An arginine on a β-strand, with a methionine and a phenylalanine close by, marks this site on a eukaryotic peptidyl-prolyl cis-trans isomerase. Loops carrying several aspartates lie alongside. Structures and outcomes here are all computed, so every effect on binding is a prediction rather than a measurement.

Target sequence: MLFFLLISLASSLHNNATITHKTYFDIDIDGQDAGRIVFGLFGKVVPKTVENFRGLCTGEYGYSADLSKMHYEGTRIFRAMPDFLIQGGDFINNDGSGGESIYVRKFLDENFDISHKGKGMLSMANSGPNSNNSQFFITLTEALGLDFKYVAFGEVIEGIEVVEKIAGLGDDDGHVSKKVVIRKSGELNNI

Starting binder, a 65-residue helical miniprotein: MTSEEFKELQKNGTKEDIKDYVKDLRIDWAELIAAYFENKKAQGAELSEFEENMLAALKAYIAAQ

A model of the two together, with the target as the first chain:
Amino acid sequence: MLFFLLISLASSLHNNATITHKTYFDIDIDGQDAGRIVFGLFGKVVPKTVENFRGLCTGEYGYSADLSKMHYEGTRIFRAMPDFLIQGGDFINNDGSGGESIYVRKFLDENFDISHKGKGMLSMANSGPNSNNSQFFITLTEALGLDFKYVAFGEVIEGIEVVEKIAGLGDDDGHVSKKVVIRKSGELNNI
Amino acid sequence: MTSEEFKELQKNGTKEDIKDYVKDLRIDWAELIAAYFENKKAQGAELSEFEENMLAALKAYIAAQ
């Protein structure tokens, strides 16, 4: 019994983790509705990381010390690299130089138990160890080289084609050829 | 640098031109561009001479920070 339970738990912690929360973005590209992305978040594996992202989706934590609204709504997807990733979540500067967590400024890497082993992984961007704020990326491919460097915490469960469309606007240096805006973000409380 | 300038770098850039491009990148941006090219290699792609020179310049820049 205990041996099988340990094997089952280990298997669950590698991208078979339980989805505990659902959040969404409604995306505009050059002012036109491009559709909805829905995320499933792994709150049993990375509860602190999930709460930060969830809270920034709803905007419920209010304003940063710099009086910026701590909400993904209205912010940009400012980096896109073909067949690799898209990146957003800088509600301070909208260019990757800013962001803040709900825990004030930055927080520690919670763990690296979830692998970047497929398309649609949702992960925290950072500027080195223990520098998580609000910036996130979504993978378009397996990217195992990101394992143990970036904290993965969720996955795209609906709207992967929207992610693919955004990624197709990118180039090798991450420049995005059209304006991509998270028109609305929030949490889905019921299925 | 604009997307047009990057494409010109790809077409005509010397190693010194690549080094000049890289020196102005934020470190977090440099890290993910490097990861982008390393992931292409891990997926079985053979990097062009430009891509290898860019990756080498990025790694040197990151290590110097």

The binder lays its third helix across the target's Arg79, Met81 and Phe84, while its first and fourth helices approach the target's acidic loop, Asp171 to Asp173. Each mutant carries replacements in the binder and is compared with the best design so far.

Together, p.Tyr36Phe and p.Phe37Glu are predicted to be very harmful, leaving no reliable binding mode. Binder Tyr36 rests against target Met81 and Phe84 and hydrogen-bonds to Asp172, which binder Phe37 only grazes. The pair removes that hydroxyl and brings a negative charge near the aspartate, and either could be responsible.

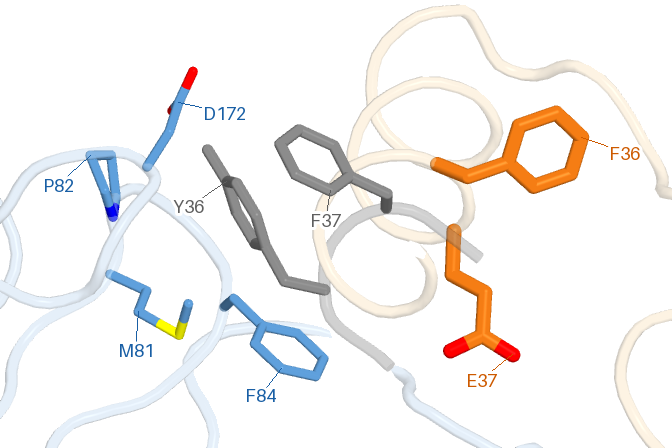
Overlay of p.Tyr36Phe and p.Phe37Glu on the earlier pose by target Met81, Phe84 and Asp172, with old side chains gray, new ones orange and target residues blue. Here and below, any dashes link polar atoms that lie close in one sampled model; the text follows the consensus of the predictions, so the two can differ.

With p.Asn39Met, the modelled interaction gets much weaker. Binder Asn39 touches target Phe84 and Ala143 and hydrogen-bonds to the Glu142 backbone. Methionine reaches Phe84 and Thr141 but loses the bond, and binder Ala35 comes away from Phe84. A short polar amide seems the better fit.

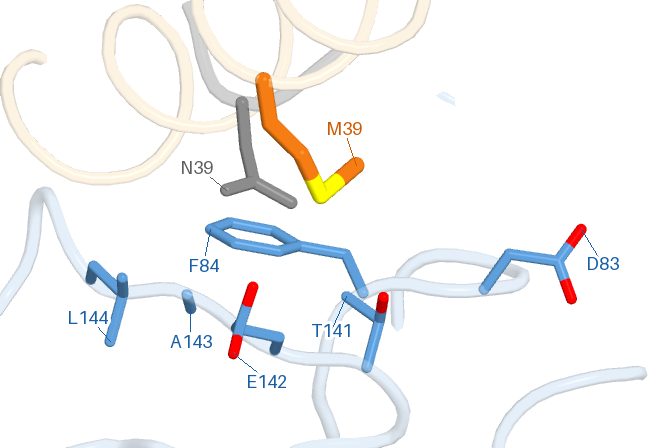
Replacement p.Asn39Met beside target Phe84 and Thr141 to Leu144.

The combination of p.Glu51Asp and p.Met54Arg is expected to enhance affinity, and both are carried forward. Binder residue 51 remains a like charge near target Asp172. Met54 had no lasting contact, whereas Arg54 forms a salt bridge with target Asp173 and a hydrogen bond to the Asp172 backbone. Binder Met1 and Gln43 also gain bonds to target His175 and Thr141, respectively. The arginine is the appealing explanation, though this mutant cannot separate the two replacements.

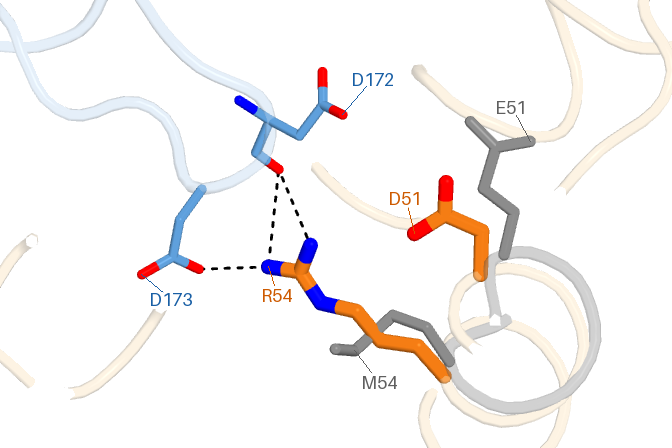
Replacements p.Met54Arg and p.Glu51Asp near target Asp172 and Asp173.

Pairing p.Asp28Val with p.Arg54Met is computed to be strongly unfavorable, and the binder finds no convincing position. The mutant gives up the arginine's hold on the acidic loop and puts a hydrophobic side chain where binder Asp28 met polar target Ser127. Both may contribute.

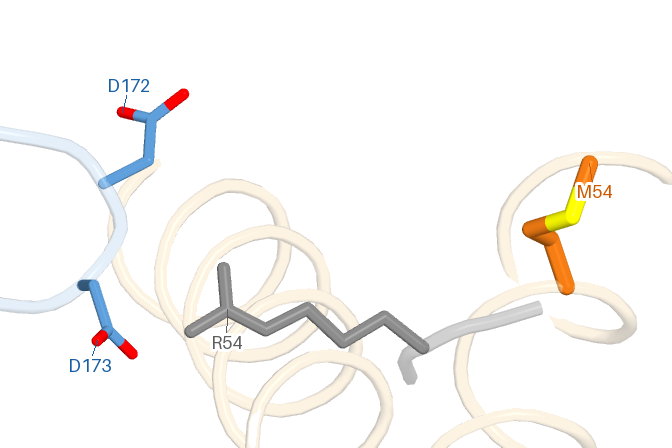
Overlay of p.Arg54Met on the earlier pose, with target Asp172 and Asp173.

Introducing p.Ile27Arg and p.Leu32Arg is expected to reduce affinity sharply, with no dependable complex. Binder Ile27 only brushes target Ser127, but Leu32 sits against Tyr150, near Arg79. A long cation plausibly suits neither that aromatic contact nor the neighbouring positive charge, although position 27 may share the cost.

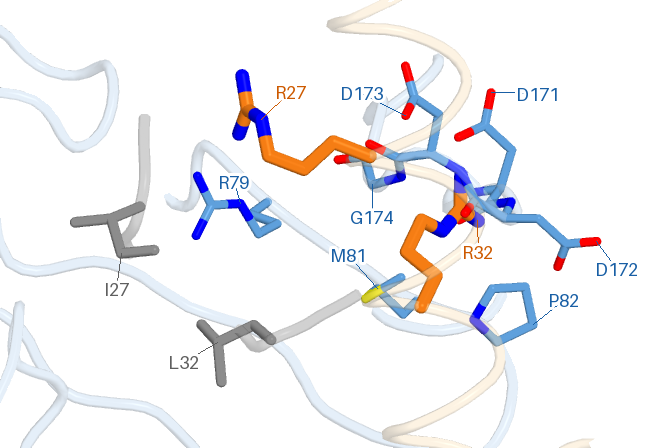
Overlay of p.Leu32Arg and p.Ile27Arg on the earlier pose, with target Arg79, Met81 and Asp171 to Gly174.

On its own, p.Ile33Arg is predicted to be very harmful. Binder Ile33 lightly touches target Met81, Asp172 and Asp173, and arginine adds a salt bridge and a backbone hydrogen bond to Asp173. Meanwhile binder Trp29 loses its bond to that backbone, Asn39 leaves target Ala143, and Arg26 switches from target Asp95 to Gly96. The new charge pair may come at the price of unsettling the helix's other contacts.

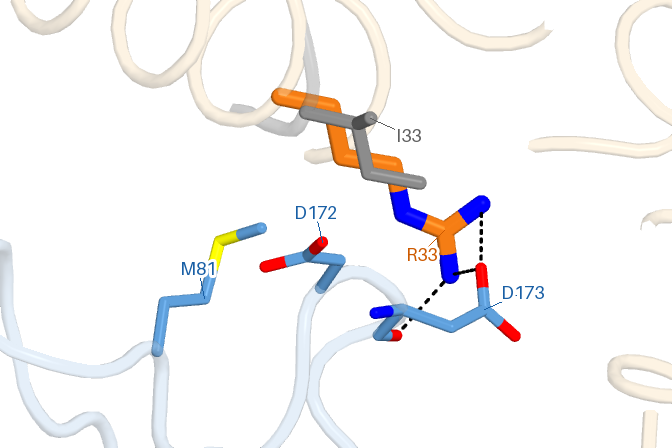
Replacement p.Ile33Arg among target Met81, Asp172 and Asp173.

The modelled interaction becomes far weaker with p.Ser3Asn and p.Arg54Ser. Binder Ser3 lay against target His175, while asparagine just skims Asp171. Ser54 makes no persistent contact, and binder Tyr21 loses a hydrogen bond to target Asp173. A new bond from binder Gln10 to target Asp172 apparently cannot compensate.

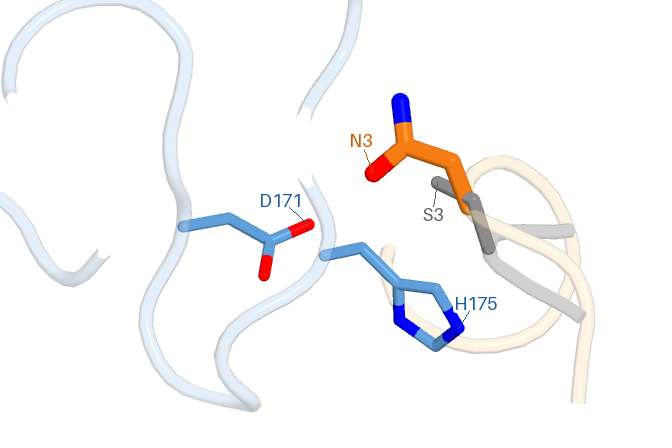
Replacement p.Ser3Asn with target Asp171 and His175.

The mutant bearing p.Arg26Phe and p.Trp29Phe is computed to be unfavorable. Binder Phe26 escapes the like charge of target Arg79 but keeps only the Ser97 contact, losing Gly96 and the bond to the Asp95 backbone. Binder Phe29 still touches target Arg79 and Asp173, without tryptophan's backbone bond, and Ala35 leaves target Phe84. The lost polar contacts may outweigh any relief from repulsion.

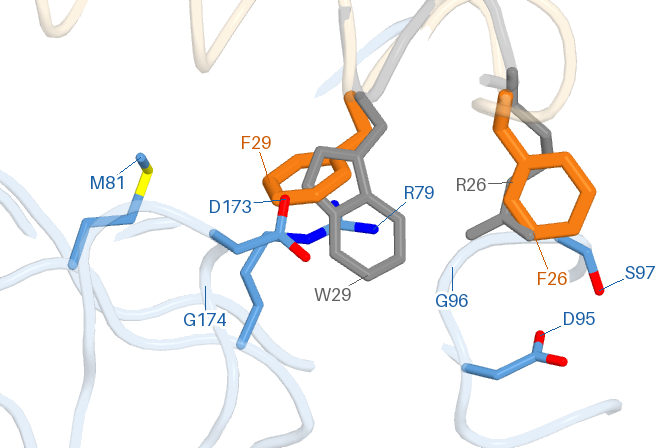
Replacements p.Trp29Phe and p.Arg26Phe with target Arg79, Asp95 to Ser97 and Asp173.

A large drop in affinity is expected from p.Leu32Tyr with p.Gln43Phe, which yield no trustworthy pose. Tyrosine may be too bulky for binder Leu32's place against target Tyr150. Phenylalanine also cannot supply binder Gln43's hydrogen bonds to target Thr141 and the Glu142 backbone.

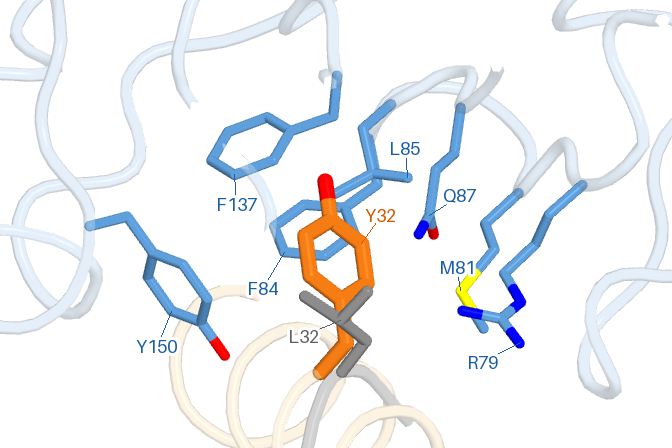
Overlay of p.Leu32Tyr on the earlier pose, with target Arg79, Met81, Phe84 and Tyr150.

The single replacement p.Arg54Glu is predicted to be very harmful, and the binder no longer docks reliably. A side chain that bonded to target Asp172 and Asp173 now shares their charge. Repulsion on top of lost bonds is the likely cause, and here the effect belongs to position 54 alone.

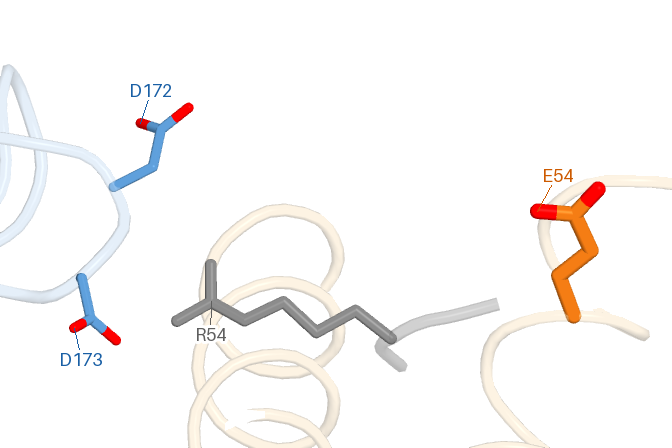
Overlay of p.Arg54Glu on the earlier pose, with target Asp172 and Asp173.

Combining p.Asp28Pro with p.Arg54Glu is also computed to be strongly unfavorable, with no settled binding mode. Proline replaces the binder aspartate touching target Ser127 and constrains the helix backbone. Since the charge reversal does comparable damage alone, we learn little about proline.

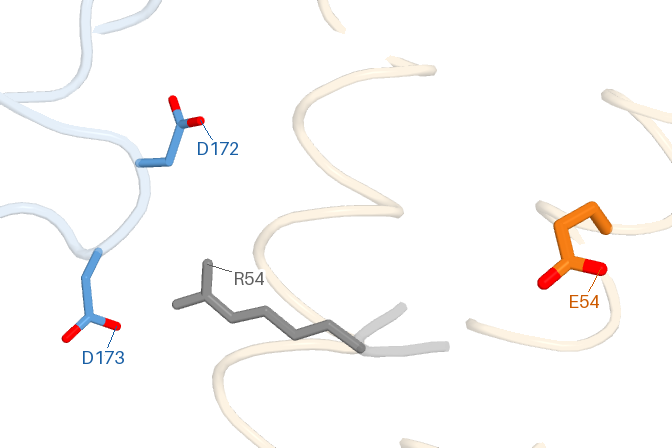
Replacement p.Arg54Glu from the double mutant, laid on the earlier pose beside target Asp172 and Asp173.

With p.Phe6Gln, the modelled interaction gets weaker. Binder Phe6 leans on target Asp173, and glutamine hydrogen-bonds to it instead, but binder Arg54 loses its bond to the Asp172 backbone. The ring may help hold the loop and the arginine in register.

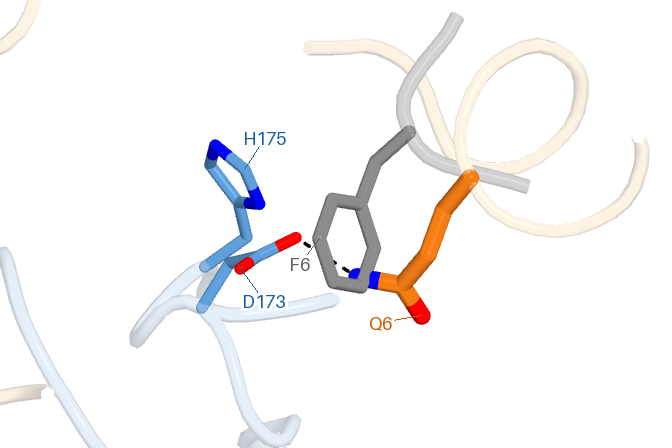
Replacement p.Phe6Gln near target Asp173 and His175.

Together, p.Phe37Ala and p.Arg54Gly are expected to reduce affinity greatly, leaving the pose uncertain. Alanine removes a binder ring that just reaches target Asp172. Glycine removes the arginine's bonds to the acidic loop and may also loosen the binder's fourth helix.

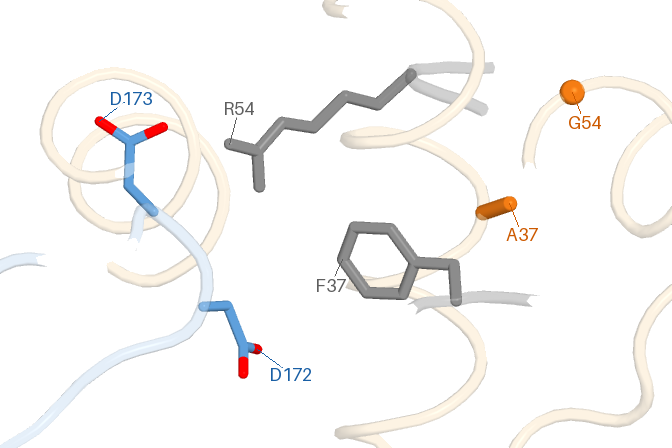
Overlay of p.Arg54Gly and p.Phe37Ala on the earlier pose, with target Asp172 and Asp173.

The pair p.Ala35Gly and p.Asp51Phe is predicted to be very harmful, and no credible complex emerges. Binder Ala35 loses the methyl group that meets target Phe84, and glycine favors helices less. Any benefit from removing binder Asp51's charge near target Asp172 is hidden, and the bulky ring could carry its own cost.

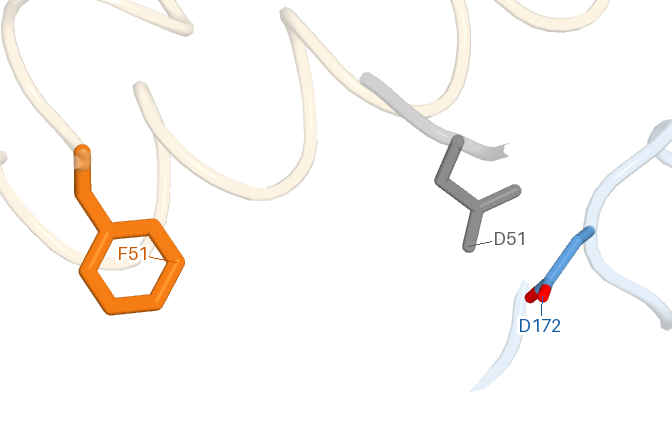
Overlay of p.Asp51Phe on the earlier pose, with target Asp172.

For p.Phe6Asp with p.Tyr36Phe, the modelled interaction is much weaker. Binder Phe36 keeps the contacts with target Met81, Phe84 and Asp172 but lacks the hydrogen bond. Binder Asp6 loses touch with target Asp173, perhaps repelled by it. As with glutamine at position 6, binder Arg54 drops its backbone bond, again suggesting a supporting role for Phe6.

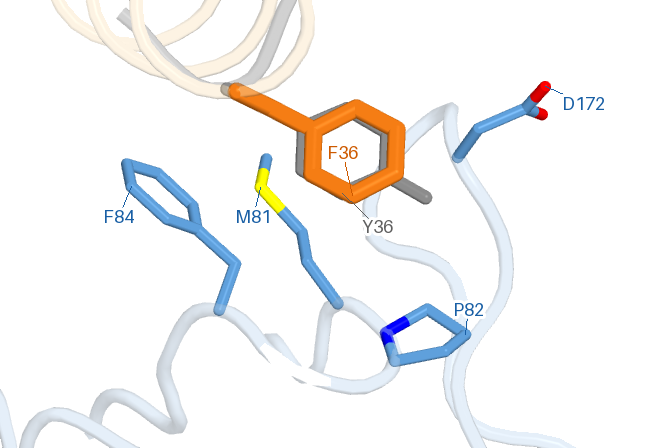
Replacement p.Tyr36Phe against target Met81, Pro82, Phe84 and Asp172.

The replacement p.Trp29Glu is computed to be favorable and is carried forward. Binder Trp29 lay against target Arg79 and Asp173 and bonded to the latter's backbone. Glutamate trades all this for a salt bridge with Arg79, while binder Arg26 moves its backbone bond from target Asp95 to Gly96. Arg79 seems better served by an opposite charge than by a large ring.

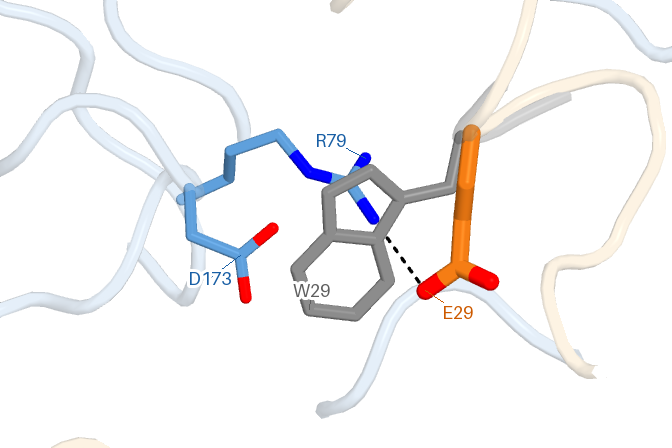
Replacement p.Trp29Glu with target Arg79 and Asp173.

Making p.Tyr21Phe and p.Phe37Tyr together is predicted to be helpful, and both are kept. Binder residue 21 loses its contact and hydrogen bond with target Asp173, Tyr37 grazes Asp172 just as phenylalanine did, and binder Gln43 loses its bond to target Thr141. These contacts do not explain the gain, and neither replacement can be credited alone.

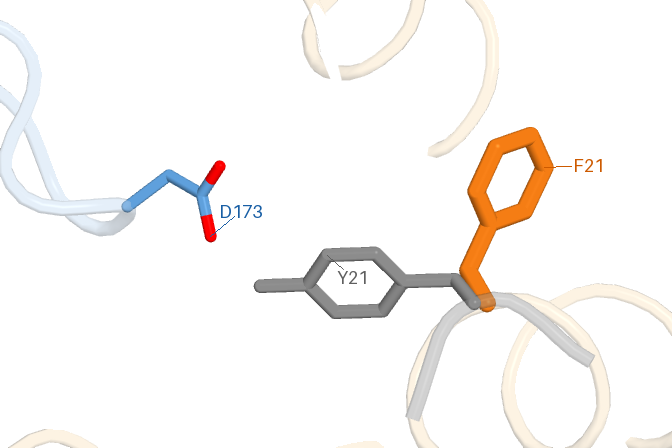
Replacement p.Tyr21Phe near target Asp173.

This is the best design overall, carrying p.Tyr21Phe, p.Trp29Glu, p.Phe37Tyr, p.Glu51Asp and p.Met54Arg. It is predicted to bind far better than the start, with a confidently modelled interface.

Final sequence: MTSEEFKELQKNGTKEDIKDFVKDLRIDEAELIAAYYENKKAQGAELSEFDENRLAALKAYIAAQ

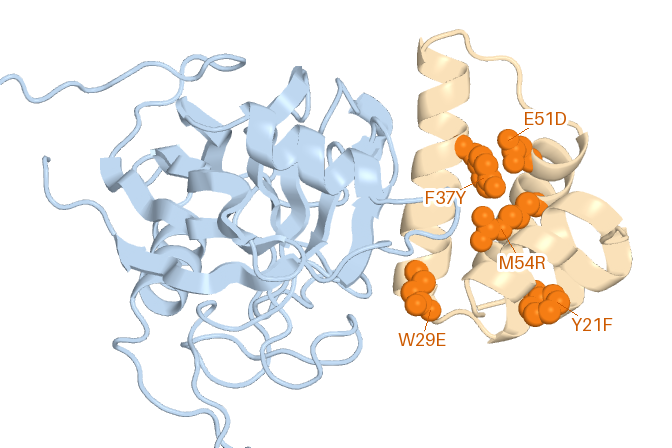
The final complex, with the target pale blue, the binder pale orange and the side chains that differ from the start as orange spheres.

The predictions favor a binder that answers both of the target's charged features: glutamate at binder position 29 for Arg79, and arginine at 54 for Asp172 and Asp173, with phenylalanine at 6 alongside. They also favor asparagine at 39 against the target's Glu142 backbone. The binder's third helix covers target Met81, Phe84 and Tyr150 with compact nonpolar residues at 32, 33 and 35 and a hydrogen-bonding tyrosine at 36. Binder Arg26 and Gln43 add bonds to the target backbone. Of these supporting positions, only 33 is varied alone, so the case for the rest is softer.

The predictions argue against an acid at binder position 54, methionine at 39 and polar side chains at 6, and more tentatively against extra bulk at 32. Arginine at 33 also fares badly despite its salt bridge, so a new charge pair seems worthwhile only where the rest of the interface can accommodate it.